# Tuning an antibody Fv against a Streptomyces peptidoglycan-binding domain

The target is a peptidoglycan-binding domain-containing protein from Streptomyces, possibly just one domain of it. The site spans short stretches of helix and their neighboring loops, mixing aromatic, charged and proline residues.

Target sequence: TPTPTPPAADPDGPGTLREGATGPEVTELQERLLRIPDVYRDGSTSGRYDPALTAAVARFQLWYGIRGDETGVYGNDTRLALESRTAPVVD

Starting Fv: VH: QVQLQQWGAGLLKPSETLSLTCGVYGESISGNFWSWVRQPPGKRLEWIGEILQFGHTIYHPSLKSRVTISLDMSKNQFSLNLTSVTAADTAVYFCARSRYTGYEPTDPWGQGTLVTVSS VL: DIQMTQSPSFVSASVGDRVTITCRASQGNAKFAAWYQQKPGKAPKLVIYAVSRLGSGVPSRFSGSGSGTEFTLTISSLQPEDFATYYCQHLGIYRSFGQGTKLEIK

This is the structural model for those sequences.
Amino acid sequence: TPTPTPPAADPDGPGTLREGATGPEVTELQERLLRIPDVYRDGSTSGRYDPALTAAVARFQLWYGIRGDETGVYGNDTRLALESRTAPVVD
Amino acid sequence: QVQLQQWGAGLLKPSETLSLTCGVYGESISGNFWSWVRQPPGKRLEWIGEILQFGHTIYHPSLKSRVTISLDMSKNQFSLNLTSVTAADTAVYFCARSRYTGYEPTDPWGQGTLVTVSS
Amino acid sequence: DIQMTQSPSFVSASVGDRVTITCRASQGNAKFAAWYQQKPGKAPKLVIYAVSRLGSGVPSRFSGSGSGTEFTLTISSLQPEDFATYYCQHLGIYRSFGQGTKLEIK
Repeated sequence: TPTPTPPAADPDGPGTLREGATGPEVTELQERLLRIPDVYRDGSTSGRYDPALTAAVARFQLWYGIRGDETGVYGNDTRLALESRTAPVVD
Repeated sequence: QVQLQQWGAGLLKPSETLSLTCGVYGESISGNFWSWVRQPPGKRLEWIGEILQFGHTIYHPSLKSRVTISLDMSKNQFSLNLTSVTAADTAVYFCARSRYTGYEPTDPWGQGTLVTVSS
Repeated sequence: DIQMTQSPSFVSASVGDRVTITCRASQGNAKFAAWYQQKPGKAPKLVIYAVSRLGSGVPSRFSGSGSGTEFTLTISSLQPEDFATYYCQHLGIYRSFGQGTKLEIK
């Protein structure tokens, strides 16, 4: 994993998810990406940020023109773009 | 100032293919999303679809089997093809820019083209 | 698919009145919405984007607010040029529009 020049700062901002992450935040990301056409084909809601999810995030970034986050990393710009399109379903 | 101008045939018979083109003036077509919206007479605006980066498209599910949106980077234009038209496709068709940064508003819009499908 | 429902369907109001139009998404918490003004025979014009941000050249009497499934457009002091039909749009996957609110000036 590359280390940014200021080692205390995550270049993609707080709350960033990347390969190796686990938990309900990863599940939410997976659920949202499954709603986007063609991005996360055959994806899962495992809660594990595996290489397939990394590729799907990268594909989303590519097609949706997101340039502010590291490729394959779910940072602030990617989160804004995804959440703006996939607001959670509430009862 | 960015402007969109659209053209194409406005009178079709059933089963023909609707084909409209939108020219983009004042900026490069790359770096934005480009959409088509239609408005049947007296009815609401209906989003048809848009083309995103690198030619990826998203279409409204009700039209997906009949619609194609394409870019022509060399002419700075994008287009709409809608196959197998019926009277239900009669509408004013608008092209529009969807901005990809921030909250992605739709502006500017083309001037609109009335497409009438007759018998 | 997300449907947007506007209320009221039409408003009759006087110059100087405050007018509020509401848009409700059929499902989910719609995070962002936009509002458009359309005059007869013309293309829609952006009024509000990102829930509350003014479009370019839009007078400050227009404002937007909302969260969850409900969004509002407010005109604080209605002017004669504000006579038009107003549409909300959900900025989700399929970008659906509301059915419109026709604003008539008395």

HC and LC mark the binder's heavy and light chains, each numbered sequentially rather than by an antibody scheme. All structures and binding effects here are computed and would need confirming at the bench. Each mutant is compared with the working design, meaning the best one so far.

## The heavy chain around target Tyr64

If we put leucine in place of HC Phe33 and phenylalanine in place of HC Ile58, binding is predicted to be far poorer. Originally, Phe33 lies against target Tyr64 and Ile58 against target Pro37. The mutant cannot be placed reliably on the target, so there are no new contacts to read, and neither mutation can be blamed alone.

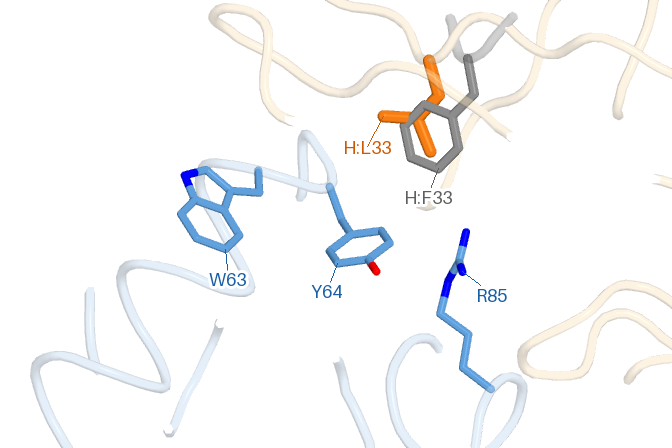
Leucine in place of HC Phe33 near target Trp63, Tyr64 and Arg85, with the old side chain gray, the new one orange and the target blue. Dashes in these pictures mark polar contacts in a single prediction; the text counts only contacts that most of the models share.

The mutant with tyrosine in place of HC Leu52 has sharply decreased predicted affinity. Leu52 nestles against target Trp63 and Tyr64, whereas the tyrosine version finds no dependable binding position. A long, rigid ring may be too much for this space.

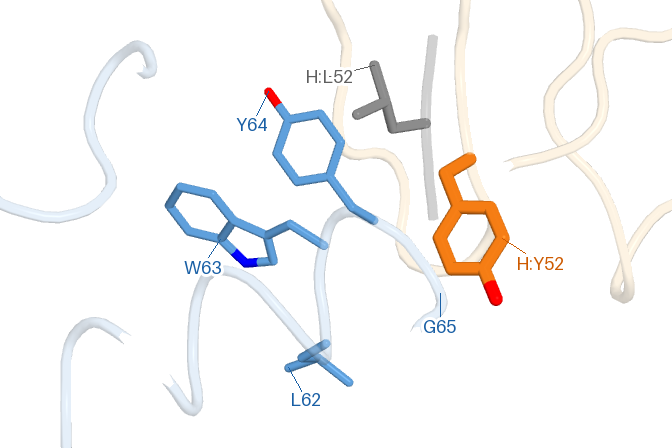
Tyrosine in place of HC Leu52, with target Leu62, Trp63, Tyr64 and Gly65.

## The CDR3 loops and their neighbors

With leucine in place of HC Tyr100, tryptophan in place of HC Tyr103 and tyrosine in place of LC Gly92, predicted affinity is gained. Tyr100 had touched target Gly65 and hydrogen-bonded to target Arg67; Leu100 instead makes a backbone hydrogen bond to target Arg85. Trp103 keeps the contact with target Leu80. Where Gly92 only grazed the target, Tyr92 lies along its Ser84, Arg85, Thr86 and Ala87.

The binder also shifts, parting HC Leu52 from target Trp63 and LC Ile93 from target Arg35. Covering more surface with a ring plausibly helps, but the credit belongs to the set. All three mutations enter the working design.

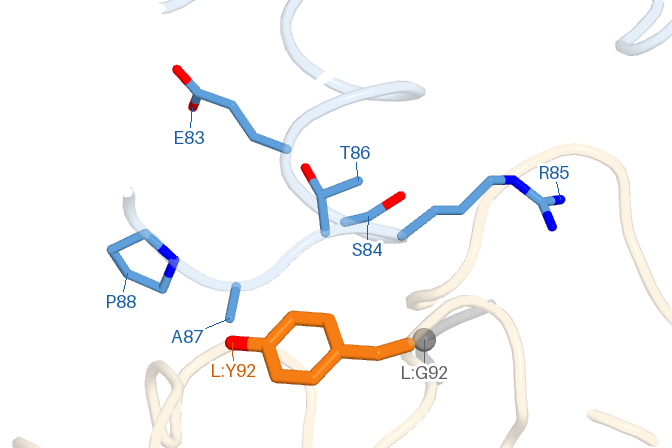
Tyrosine in place of LC Gly92, with target Glu83 through Pro88.

The modelled effect of asparagine in place of LC Phe32 is reduced binding. The phenyl ring rests against target Leu80, Glu83 and Ser84. Asparagine trades that for a hydrogen bond to the Ser84 backbone, and HC Trp103 loses Leu80 too. The bond apparently cannot repay the lost packing, so Phe32 stays.

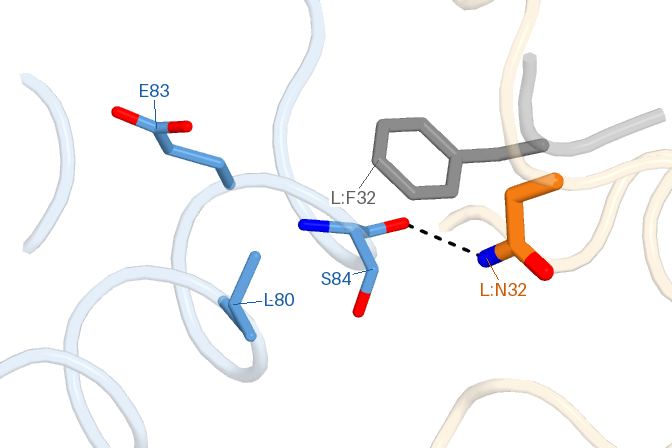
Asparagine in place of LC Phe32, with target Leu80, Glu83 and Ser84.

If valine goes in place of HC Ile58, binding is expected to be better. Isoleucine touches target Pro37 and Tyr64, while valine, one carbon smaller, touches only Pro37. The contacts don't explain the gain, though relief of crowding is possible. Val58 is carried forward.

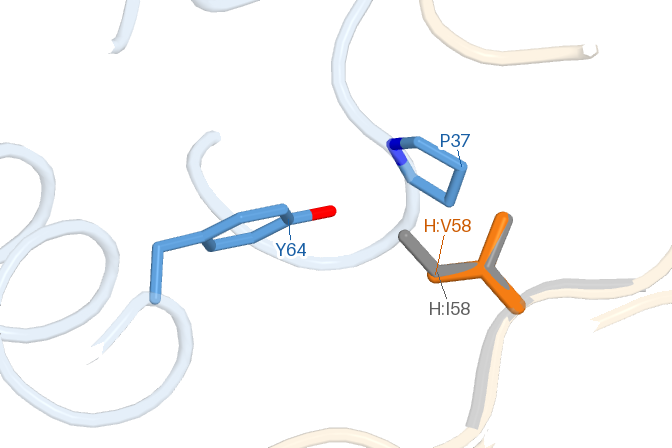
Valine in place of HC Ile58 near target Pro37 and Tyr64, with the old binder laid onto the new pose.

The mutant with asparagine in place of LC Leu91 and threonine in place of LC Arg95 shows increased predicted affinity. Position 91 only brushes target Ser84 and Arg85 either way. Arg95, however, held a positive charge near target Arg85, and the neutral threonine makes no lasting contact. Removing that repulsion is the likeliest explanation, although the mutations are not tested separately. Both join the working design, despite LC Gln27 losing target Ala87 and LC Phe32 losing target Glu83.

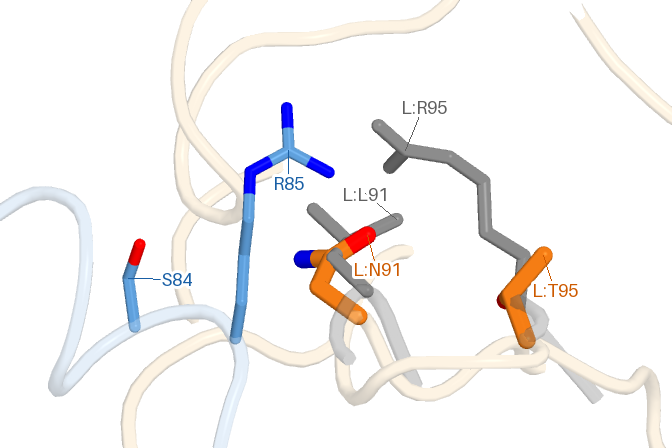
Asparagine in place of LC Leu91 and threonine in place of LC Arg95, with target Ser84 and Arg85.

## The surface around target Trp63

With tyrosine in place of HC Leu52 in this updated background, much predicted affinity is lost. Leucine touches target Tyr64, while tyrosine meets Trp63 and Gly65. HC His56 gains packing and a hydrogen bond with target Tyr64, and LC Gln27 regains target Ala87. But HC Gln53 loses both its packing and its backbone-to-backbone hydrogen bond with target Trp63, and HC Phe54 leaves target Leu62. The larger ring seems to pry CDR-H2 out of position.

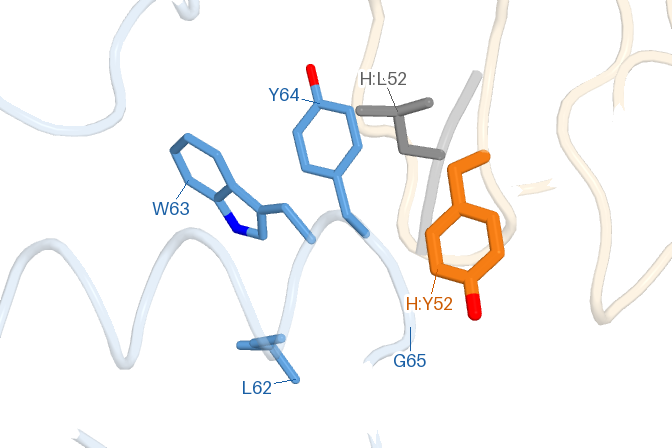
Tyrosine in place of HC Leu52, shown beside target Leu62 through Gly65.

Histidine in place of HC Phe33, together with glycine in place of HC Pro105, leaves modelled binding comparable. Histidine's flat ring keeps the contact with target Tyr64, and glycine gives up only a faint touch on target Pro4. HC Gln53 gains a hydrogen bond to target Arg67, while HC Gly102 and Trp103 lose their hold on target Ser84. These changes may cancel, and the working design stands.

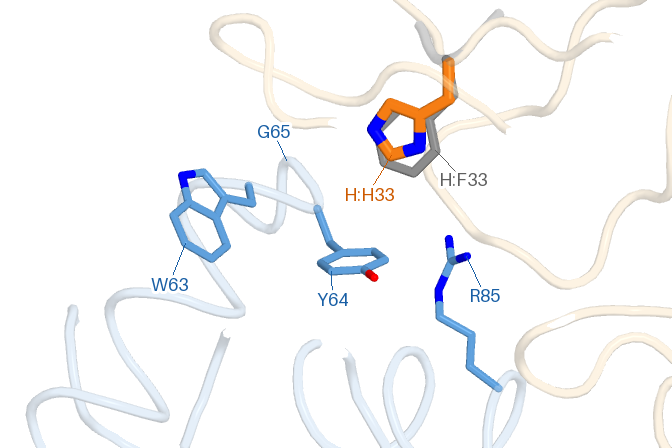
Histidine in place of HC Phe33, with target Trp63, Tyr64, Gly65 and Arg85.

If tyrosines go in place of both HC Leu52 and HC Phe54, binding is predicted to be far poorer. Position 52 moves from target Tyr64 to Trp63, and position 54 now hardly reaches target Leu62. HC Gln53 again loses its backbone bond and packing with Trp63. Tyr52 does similar damage alone, so this says little about Tyr54.

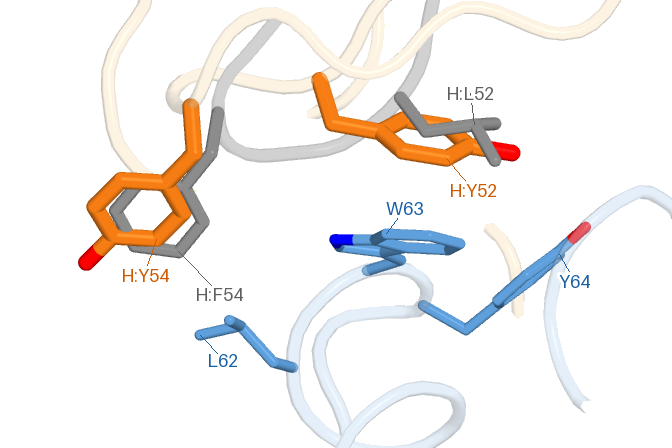
Tyrosines in place of HC Leu52 and Phe54, with target Leu62, Trp63 and Tyr64.

The mutant with tyrosine in place of HC Phe54 and arginine in place of HC His56 has greatly decreased predicted affinity. Tyr54 still contacts target Leu62. Arg56 keeps histidine's contacts with target Asp38 and Trp63, adding a salt bridge to Asp38 and a hydrogen bond to the target's Pro37 backbone. Those contacts don't explain the drop. Stripping water from the new polar groups could be costly, but the lesson is that a salt bridge guarantees nothing.

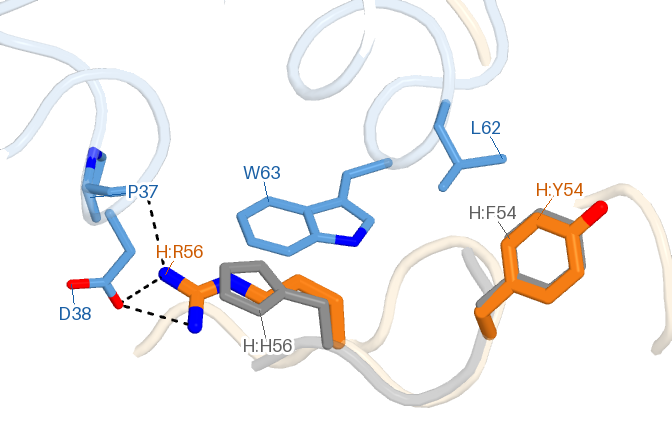
Tyrosine in place of HC Phe54 and arginine in place of HC His56, with target Pro37, Asp38, Leu62 and Trp63.

## Around target Ser84 and the N-terminal loop

With tyrosine in place of LC Phe32, predicted affinity is neither gained nor lost. Phenylalanine now touches target Pro7 and Ser84, and tyrosine keeps only Ser84. Set beside the asparagine mutant, this suggests that the ring matters and the hydroxyl adds little. Phe32 is retained.

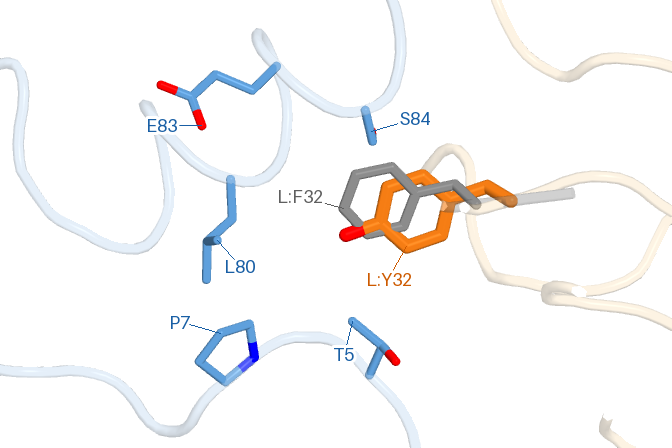
Tyrosine in place of LC Phe32, with target Thr5, Pro7, Leu80, Glu83 and Ser84.

The computed effect of glutamine in place of HC His56, aspartate in place of LC Lys31 and tyrosine in place of LC Phe32 is greatly reduced binding. No reliable complex emerges. Tyr32 is tolerated alone, so suspicion falls on the others. Glutamine removes the ring lying against target Asp38 and Trp63, while aspartate reverses a charge at the fringe of target Asp10 and Pro11, where it could be repelled. Either or both may be responsible.

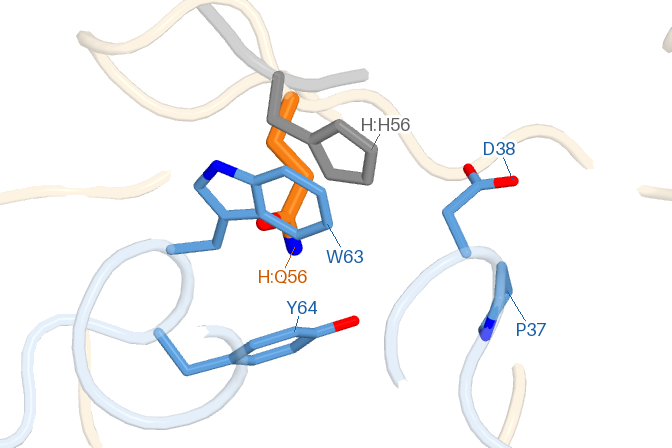
Glutamine in place of HC His56 near target Pro37, Asp38, Trp63 and Tyr64, with the mutant laid onto the earlier design's pose.

If we put phenylalanine in place of HC Leu100 and tyrosine in place of LC Phe32, binding is expected to be comparable. Phe100 loses the backbone bond to target Arg85 and only skims it, Tyr64 and Gly65. Tyr32 again keeps target Ser84 but not Pro7. LC Asn91 gains a backbone bond to Arg85 and LC Ile93 settles against it, perhaps compensating. Neither mutation is kept.

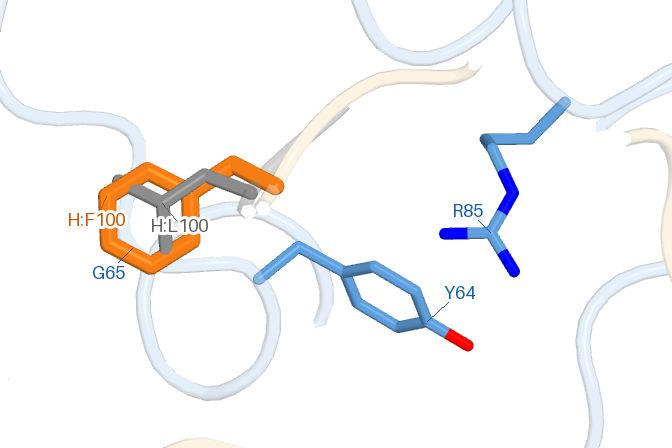
Phenylalanine in place of HC Leu100, with target Tyr64, Gly65 and Arg85.

The mutant with asparagine in place of HC Thr101 matches the working design in predicted affinity. Both small polar residues only graze target Ser84 and Arg85, with asparagine also brushing Ala81, and LC Ile93 picks up target Ile36. The position seems peripheral, and Thr101 stays.

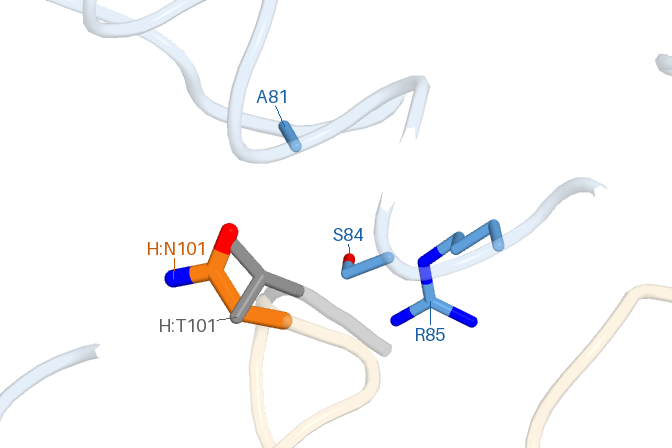
Asparagine in place of HC Thr101, with target Ala81, Ser84 and Arg85.

With aspartate in place of HC Arg99, tryptophan in place of LC Arg53 and valine in place of LC Tyr94, much predicted affinity is lost. Arg99 had a backbone hydrogen bond to target Arg85 and Tyr94 lay against target Pro37; neither replacement holds a contact. Arg53 hydrogen-bonded to target Thr5 and the backbone of Thr5 and Pro6, whereas tryptophan scarcely meets Thr5. HC Leu100 and Gly102 also lose their backbone bonds to the target, and a new contact between LC Ile93 and target Tyr64 evidently cannot compensate. The blame cannot be divided.

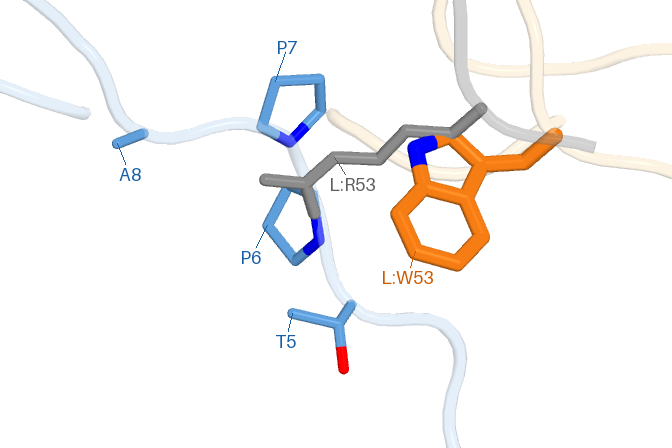
Tryptophan in place of LC Arg53, with target Thr5, Pro6, Pro7 and Ala8.

## What this target wants

The best design carries HC Val58, Leu100 and Trp103 with LC Asn91, Tyr92 and Thr95. It is predicted to bind far better than the start, and its interface is modelled with confidence.

Final Fv: VH: QVQLQQWGAGLLKPSETLSLTCGVYGESISGNFWSWVRQPPGKRLEWIGEILQFGHTVYHPSLKSRVTISLDMSKNQFSLNLTSVTAADTAVYFCARSRLTGWEPTDPWGQGTLVTVSS VL: DIQMTQSPSFVSASVGDRVTITCRASQGNAKFAAWYQQKPGKAPKLVIYAVSRLGSGVPSRFSGSGSGTEFTLTISSLQPEDFATYYCQHNYIYTSFGQGTKLEIK

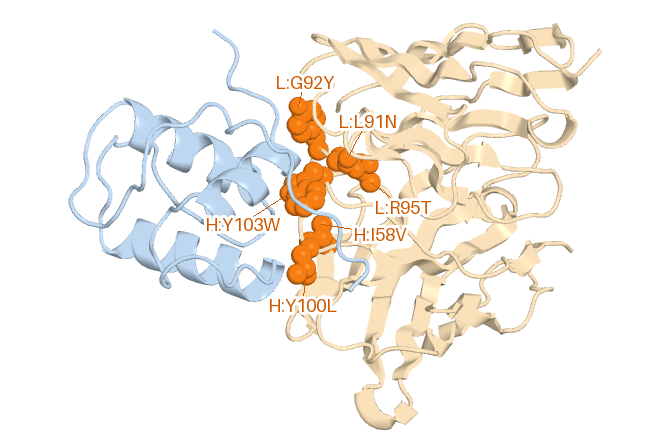
The whole final complex, with the target pale blue, the binder pale orange and side chains that differ from the start as orange spheres.

The predictions favor backbone hydrogen bonds to target Ser84 and Arg85, made by HC Arg99, Leu100 and Gly102 and LC Ile93, with aromatic side chains around them. LC Tyr92 covers target Ser84 through Ala87, HC Trp103 spans target Pro6, Pro7, Leu80 and Ser84, and LC position 32 accepts phenylalanine or tyrosine.

Around target Leu62 to Tyr64, they favor leucine at HC 52, a ring at HC 33, and keeping HC Phe54, His56 and the Gln53 backbone bond. Target Pro37 suits a compact valine at HC 58, alongside LC Ile93 and Tyr94. LC Arg53 supplies hydrogen bonds to the target's N-terminal loop and looks worth keeping.

They argue against tyrosine at HC 52, asparagine at LC 32 and, more tentatively, a positive charge at LC 95 beside target Arg85.